Nanobody design against a Lachnospiraceae HPt domain-containing protein

Target, an HPt domain-containing protein (possibly one domain of it): MNEENKKLLLEAGVDLDRTMERFMNNEGLYLKFLKRFPEDPNYAQMKENIENRQYEEAFKNAHTLKGLSGNLGLEPFYQTISALTEQLRNQNLDHLEESMKEAEEVYGMLIQKISRL

Starting nanobody (VHH): EVQLVESGGGLVQPGRSLTLSCAASGFTVSDNGMGWYRQAPGKQRELVAAIAGGSTYYADSVKGRFTISRDNAKNSIYLQMNSLRPEDTALYYCAKWNGDVLEMLPYILPDYWGQGTQVTVSS

The two are predicted to dock like this:
């Protein structure tokens, strides 16, 4: 992995050592899955479902994003999407707007970093 | 605390069937990728089957003979093993991934393992 990519991943909050260990040091495969993350439709679908008060469908979107981000080591996003997942699972919506604002900021920064890989 | 408890192993003749069970606690199996690994003597541990969401994966060596399934009410997964061969002899492990994206599971290490159940296929 070149130094520019390593710097971008560290800025995105990826624990590279732990993530590479999880992927059995297959850097090429990791980058392949990581570059597909921005193309995953679940984030946009989650936002639309929340806006339309379809919380059960939004939960399914959030749950998938949680699993994907956890496997890819995208720790800041993983933390925000985990909170959203539990709020949507229980339909405990008191902090939903706040959590969505945080998720949007983290997701936007993450997508920008990934685009430069 | 995450626990995975395998059972159902044993000694069987070639061509027979066995069903392995894995009882899970500390998490919900339907929210996670789940699977079965095996380790034959002197070999590396290999993924045999996985289930995540509504989808399943099978190693080529077991396709058509083995079936993974999930019982959400019992928080358990199973491996039905038909047409067993001597080369299926191994310690079989239940495994859990924190994620549930099936396509990724063959390429990443699981987060938790059970203690394993022995399957021996011999005359």
């Amino acid at each position: 992995m070149n130094e520019e990519n390593k710097k971008l991943l560290l800025e995105a909050g990826v624990d590279l050592d732990r993530t590479m260990e999880r992927f059995m040091n297959n850097e090429g495969l990791y980058l392949k899955f990581l570059k597909r993350f921005p193309e995953d439709p679940n984030y946009a679908q989650m936002k639309e479902n929340i806006e339309n008060r379809q919380y059960e469908e939004a939960f399914k979107n959030a749950h998938t994003l949680k699993g994907l981000s956890g496997n890819l080591g995208l720790e800041p996003f993983y933390q925000t999407i985990s909170a959203l997942t539990e709020q949507l699972r229980n339909q405990n919506l008191d902090h939903l707007e706040e959590s969505m604002k945080e998720a949007e900021e983290v997701y936007g920064m993450l997508i920008q970093k990934i685009s430069r890989l | 605390e995450v626990q995975l408890v395998e059972s159902g192993g044993g000694l069987v003749q070639p061509g027979r069937s066995l069903t392995l069970s894995c009882a899970a606690s500390g998490f919900t199996v339907s929210d996670n990728g789940m699977g079965w690994y095996r380790q034959a003597p002197g070999k590396q541990r290999e993924l045999v089957a996985a289930i995540a969401g509504g989808s399943t994966y099978y190693a080529d060596s077991v396709k058509g003979r083995f079936t993974i399934s999930r019982d959400n009410a019992k928080n358990s997964i199973y491996l039905q093993m038909n047409s067993l061969r001597p080369e299926d002899t191994a310690l079989y492990y239940c495994a859990k991934w924190n994620g549930d994206v099936l396509e990724m599971l063959p390429y990443i290490l699981p987060d938790y393992w059970g203690q394993g159940t022995q399957v021996t296929v011999s005359s």

The site is mostly helical. Target residues F23, L29, F33, L68 and L72, with M24 in a loop, offer nonpolar surface, while R22, R36, H63, T64 and N71 offer polar or charged groups. The nanobody meets them mainly through CDR3, at positions 100 to 109, with help from D31 in CDR1. Numbering is sequential along each chain and follows no antibody scheme.

All structures and outcomes here are computed predictions, not experimental measurements. Each round makes substitutions in the binder and is compared with the baseline, the best design so far, which changes only when a variant ranks better.

1. Problem: How does G99A/I108V compare with the starting design? Solution: It ranks worse. Binder I108 rests against target R22, F23 and N71, and the shorter valine no longer packs against N71. Alanine at 99, like glycine, only grazes the target. The lost packing is a plausible cause, though neither substitution is tested alone.

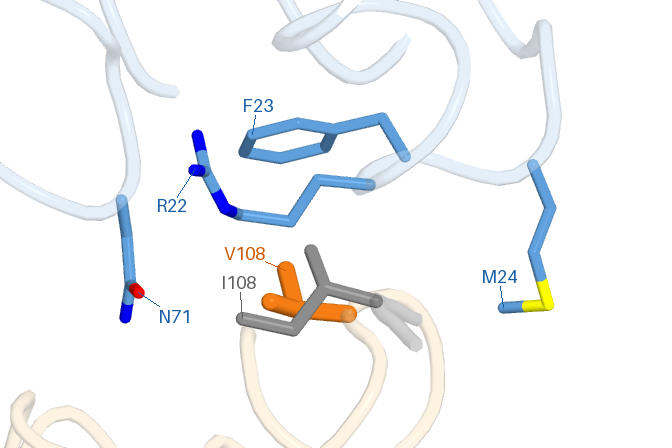
I108V beside target R22, F23, M24 and N71, with the old side chain in gray, the new one in orange and target residues in blue. Throughout, dashed lines are the polar contacts of just the one model drawn; the text follows the consensus of the predictions, so the two can differ.

2. Problem: What does M104F/L109R do? Solution: The pair comes out behind in the prediction. Phenylalanine at 104 keeps target F33, N71 and L72 but exchanges F23 for L68. Arginine at 109 leaves target M24 for a salt bridge and hydrogen bond with E21, and binder V101 gains target G67. A rigid ring may fit less well than flexible methionine, but either substitution could be responsible.

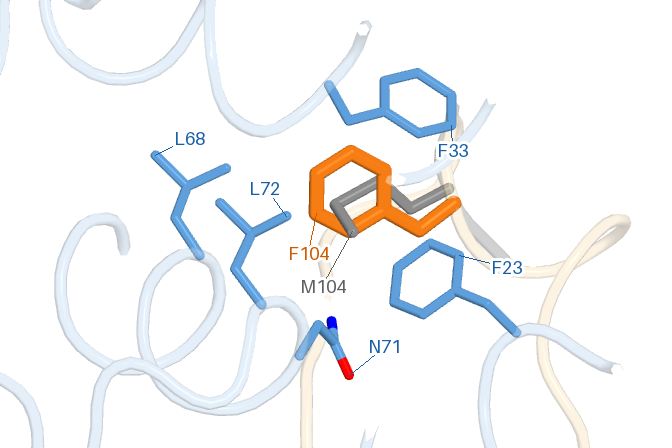
M104F among target F23, F33, L68, N71 and L72.

3. Problem: Where does E103P/L109G rank? Solution: It ranks far worse. In the baseline, binder E103 lies against target F33 and forms a salt bridge with R36, while binder L109 covers target M24 and bonds to R22, backbone to backbone. The variant cannot be placed reliably, so its contacts are unknown. Losing both side chains, or altering the loop's flexibility, could account for the drop.

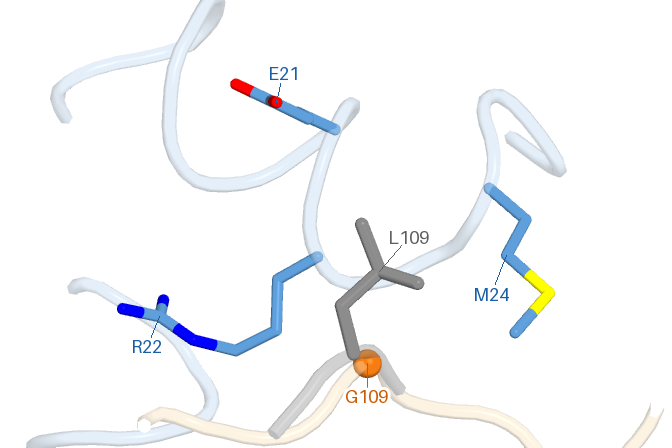
L109G near target E21, R22 and M24.

4. Problem: How does E103I/I108F fare? Solution: It falls far behind in the prediction, with no dependable model of the complex. Isoleucine at 103 cannot form the salt bridge to target R36, and phenylalanine at 108 may be too bulky for the space beside target R22, F23 and N71. Both explanations are inferences from the baseline's contacts.

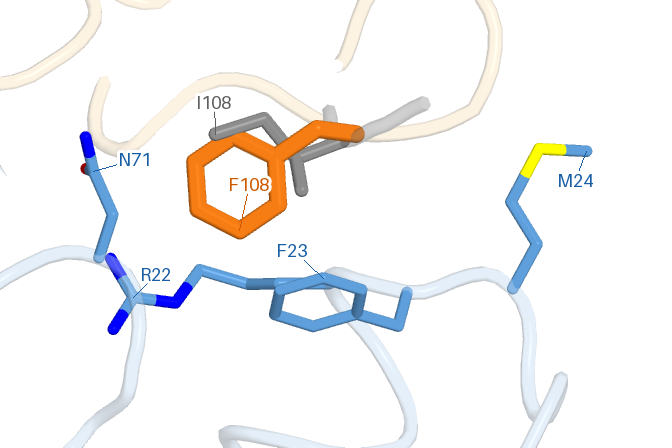
I108F with target R22, F23, M24 and N71.

5. Problem: What follows from E103D/Y107V? Solution: The design ranks worse. Aspartate, one carbon shorter than glutamate, keeps the salt bridge to target R36 but loses the packing against F33. Valine at 107 still meets target L29 and F33, as tyrosine does. Two smaller side chains probably cover this nonpolar patch less fully, though their shares cannot be separated.

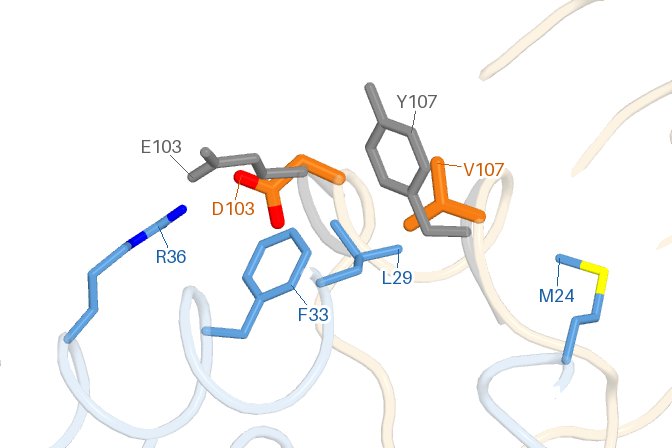
Y107V and E103D beside target M24, L29, F33 and R36.

6. Problem: How does D100N/I108F compare with the baseline? Solution: It ranks far worse, and its position on the target is uncertain. The substitutions alter a hydrogen-bond partner of target H63 and the side chain lying against target R22, F23 and N71. I108F also features in the large loss of round 4, which casts suspicion on the ring without isolating it.

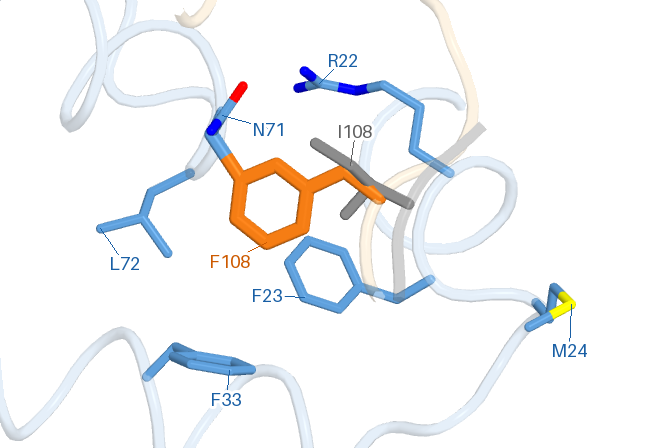
I108F among target R22, F23, M24, F33, N71 and L72.

7. Problem: What is the effect of D100L? Solution: It comes out behind in the prediction. Aspartate forms a hydrogen bond with target H63, whereas leucine only brushes H63 and T64. Because this substitution stands alone, it suggests that position 100 is better served by a side chain able to bond with these polar neighbours.

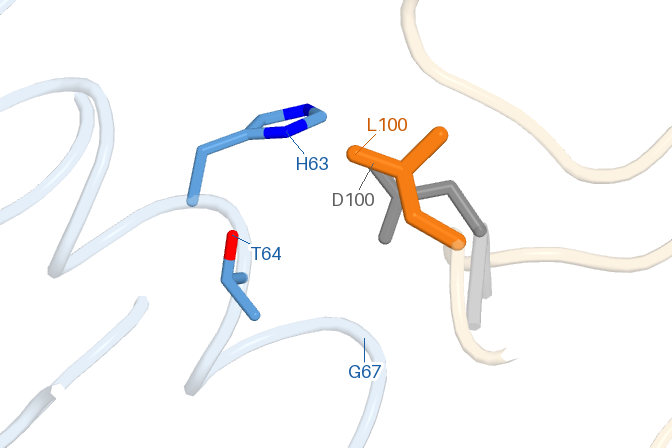
D100L next to target H63, T64 and G67.

8. Problem: Where does Y107F land? Solution: It ranks about level, so the baseline keeps tyrosine. Both rings sit against target L29 and F33, which suggests that the tyrosine hydroxyl adds little. Elsewhere, binder D31 stops packing against target H63, at no evident net cost.

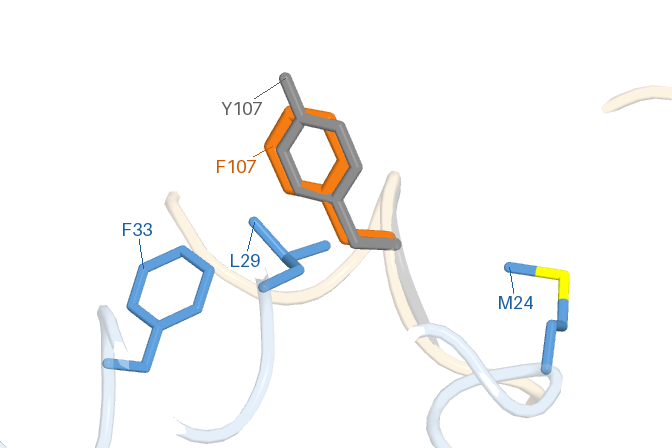
Y107F with target M24, L29 and F33.

9. Problem: What does D31T/D100N do? Solution: The pair comes out ahead in the prediction and enters the baseline. Threonine at 31 only skims target H63, giving up aspartate's packing and backbone hydrogen bond there and its salt bridge with target R89. Asparagine at 100 bonds to target T64 instead of H63, and packing against target L68 passes from binder V101 to M104. These contacts do not clearly explain the gain. The tolerance of D100N here does point further toward I108F as the trouble in round 6.

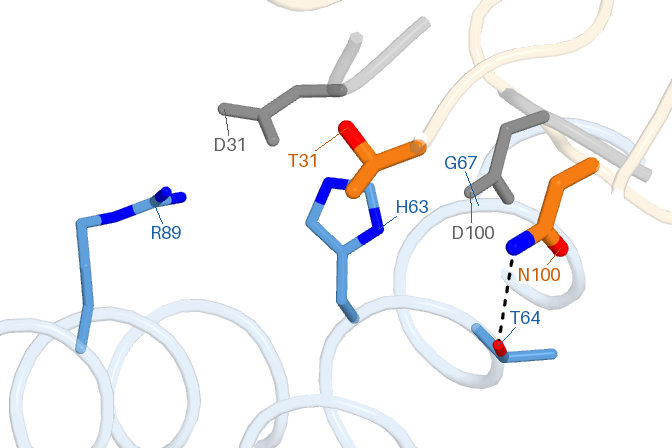
D31T and D100N near target H63, T64, G67 and R89.

10. Problem: How does N100D/L109H fare? Solution: It ranks far worse. The restored aspartate loses the hydrogen bond to target T64 and makes only glancing contact with it and H63. Histidine at 109 keeps leucine's backbone bond to target R22 and its packing against M24. The missing bond or the more polar side chain against M24 might each contribute.

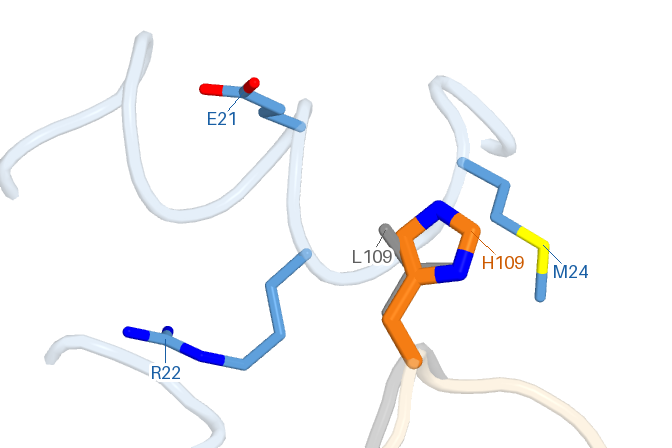
L109H beside target E21, R22 and M24.

11. Problem: What follows from N98V/L109R? Solution: The prediction puts it far behind. Binder N98 lightly touches target G67 and N71, and valine retains only the touch on N71. Arginine at 109 trades target M24 for a salt bridge with E21, while binder T31 and V101 gain packing against target H63 and L68, respectively. The contacts offer no clear reason for so large a loss.

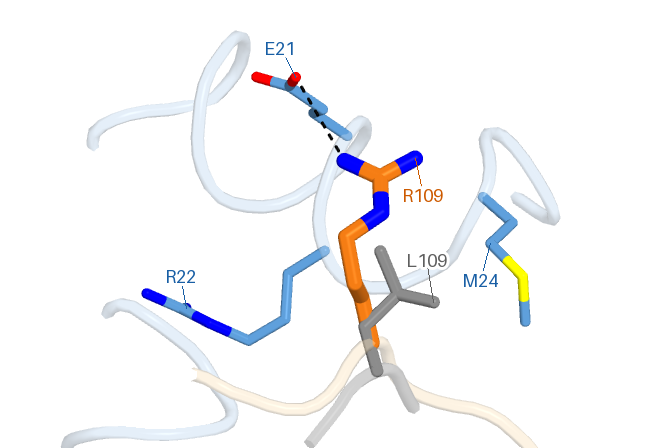
L109R near target E21, R22 and M24.

12. Problem: Where does N98H/L109Q rank? Solution: It ranks far worse. Histidine at 98 presses against target R22, G70 and Y78, glutamine at 109 preserves the contacts with target R22 and M24, and binder V101 gains target G67 and L68. Added contacts thus need not improve a design. The bulkier residue at 98 may disturb the loop, or glutamine may suit M24 poorly.

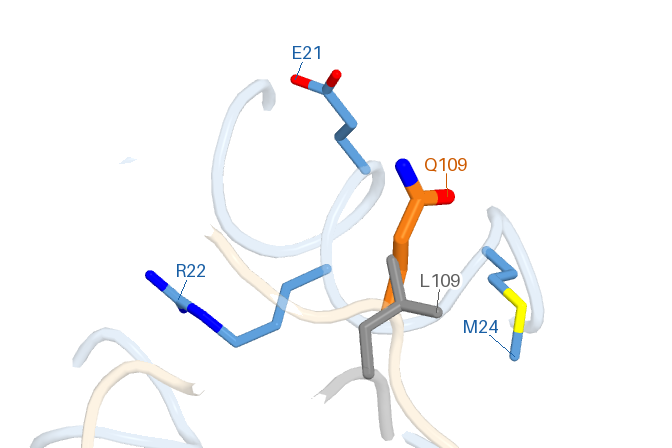
L109Q with target E21, R22 and M24.

13. Problem: What does L109R do alone? Solution: The ranking is essentially unchanged, and leucine stays. Arginine keeps the backbone bond to target R22 and replaces the M24 contact with packing against target E21 and a hydrogen bond to its backbone. Binder T31 and V101 also gain contacts with target H63 and L68. This even trade implicates N98V in round 11 and, less directly because the baseline differs, M104F in round 2.

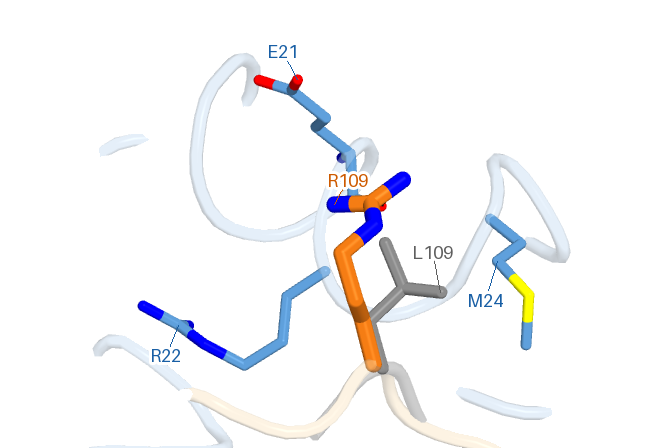
L109R alongside target E21, R22 and M24.

14. Problem: How does G99A/E103P compare with the baseline? Solution: It comes out far behind in the prediction, without a trustworthy placement. Proline removes the side chain that reaches target F33 and R36 and restricts the backbone, while alanine adds a methyl group near target G67 and N71. E103P is shared with round 3, making it the likelier cause, although it is never tested alone.

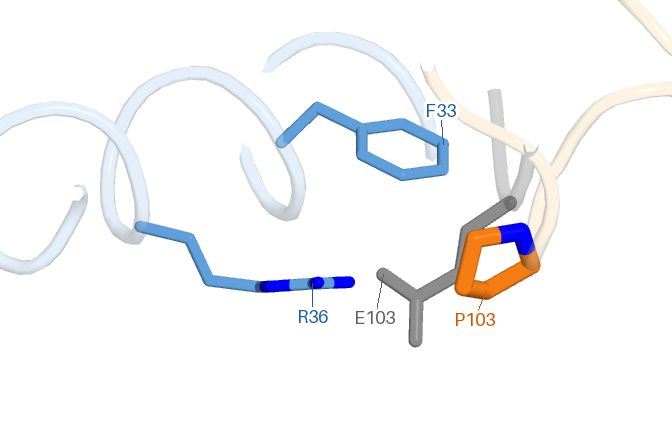
E103P, laid onto the earlier design's pose, with target F33 and R36.

15. Problem: What is the effect of G99T/I108D? Solution: The variant ranks far worse, and its modelled arrangement is too uncertain to read. Aspartate at 108 would put a charge where isoleucine lies against target F23, and burying a charge is usually costly. Threonine's branching at 99, near target G67 and N71, could also matter.

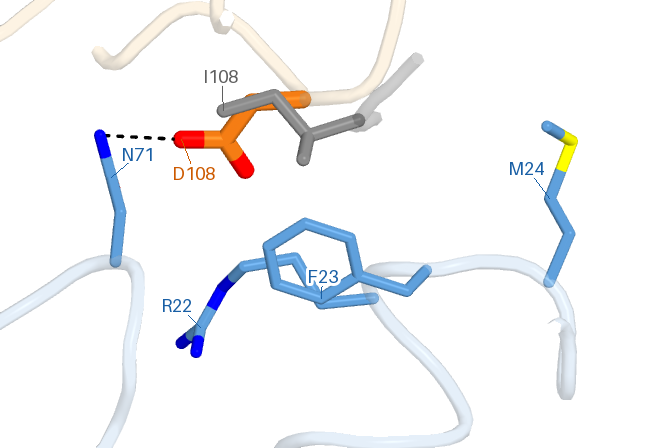
I108D beside target R22, F23, M24 and N71.

16. Problem: Where does Y107H land? Solution: It ranks better and is carried forward. Histidine lies against target L29 and F33 just as tyrosine does, so the contacts do not explain the gain. Since phenylalanine makes no difference in round 8, a smaller, partly polar ring may suit this spot.

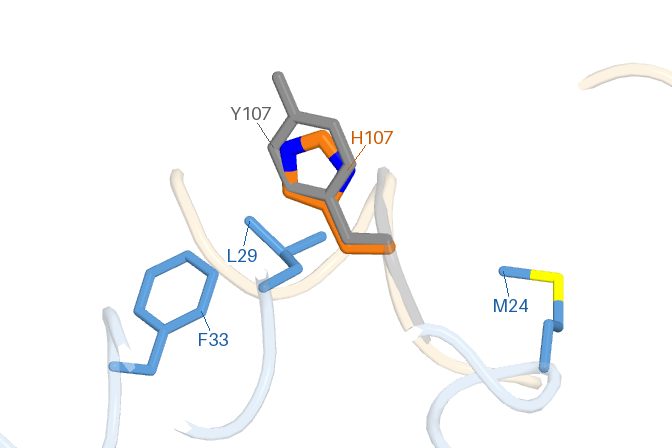
Y107H next to target M24, L29 and F33.

17. Problem: How does G99L/N100D fare? Solution: It comes out far ahead in the prediction and becomes the baseline. Where glycine only grazes the target, leucine packs against target G67 and L68. Aspartate at 100 keeps asparagine's hydrogen bond and packing with target T64. Binder N98 gains a backbone hydrogen bond to target N71, while binder M104 loses target L72. Leucine plausibly fills the space over G67, which has no side chain, but the gain belongs to the pair.

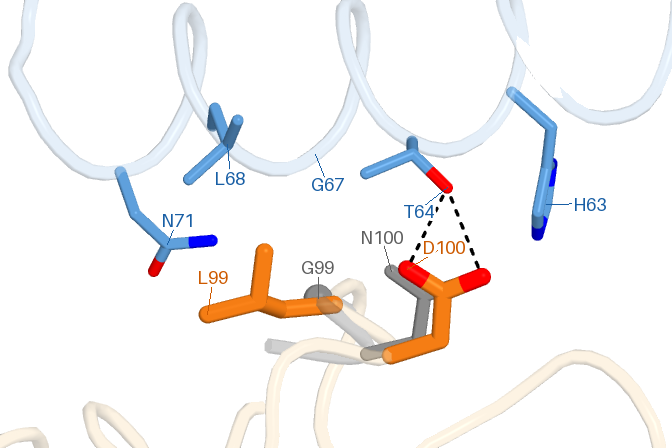
G99L and N100D among target H63, T64, G67, L68 and N71.

18. Problem: What follows from P106S/L109Y? Solution: The design ranks far worse. Serine at 106, like proline, hardly reaches target M24. Tyrosine at 109 keeps leucine's contacts and adds packing against target R22, so the contacts leave the loss unexplained. Proline may help hold the loop's shape, or tyrosine may be too large.

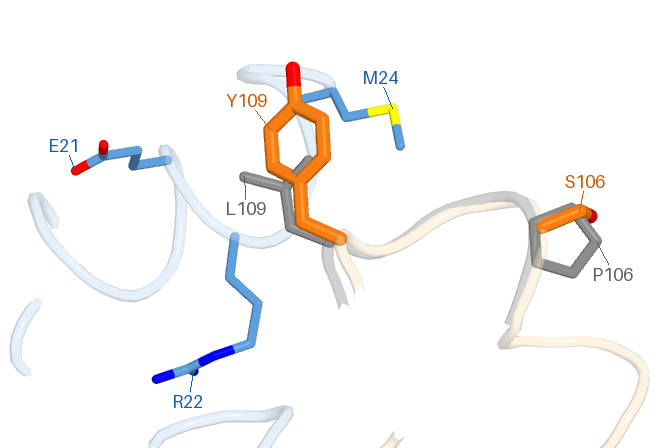
L109Y and P106S near target E21, R22 and M24.

The best design overall comes from round 17. It carries D31T/G99L/Y107H, with position 100 back at aspartate, ranks far better than the start and has a confidently predicted interface.

Final nanobody: EVQLVESGGGLVQPGRSLTLSCAASGFTVSTNGMGWYRQAPGKQRELVAAIAGGSTYYADSVKGRFTISRDNAKNSIYLQMNSLRPEDTALYYCAKWNLDVLEMLPHILPDYWGQGTQVTVSS

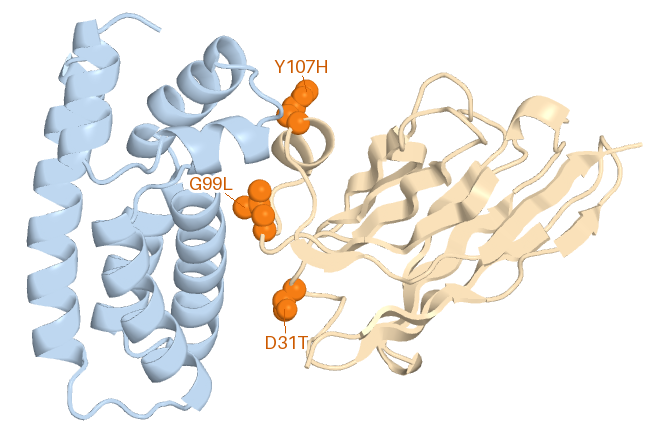
The whole final complex, with the target in pale blue, the binder in pale orange and side chains that differ from the start as orange spheres.

The predictions favor a CDR3 that covers the target's nonpolar surface. Binder L99 lies on target G67 and L68, binder V101 on target L68, and the flexible binder M104 on target F23, F33 and L68. Isoleucine suits position 108, against target F23 and N71, and histidine is the best residue tried at 107, against target L29 and F33.

Around this packing, they favor glutamate at 103, long enough to meet both target F33 and R36, and a small hydrogen-bonding side chain at 100 for target T64. Binder T31, N98 and L109 add backbone hydrogen bonds to target H63, N71 and R22, respectively. Position 109 accepts leucine against target M24 or arginine reaching target E21.

The predictions argue against leucine at 100. With less certainty, because the evidence comes from paired substitutions, they also disfavor replacing binder N98, E103, M104, P106 or I108, and placing glycine, histidine, glutamine or tyrosine at 109.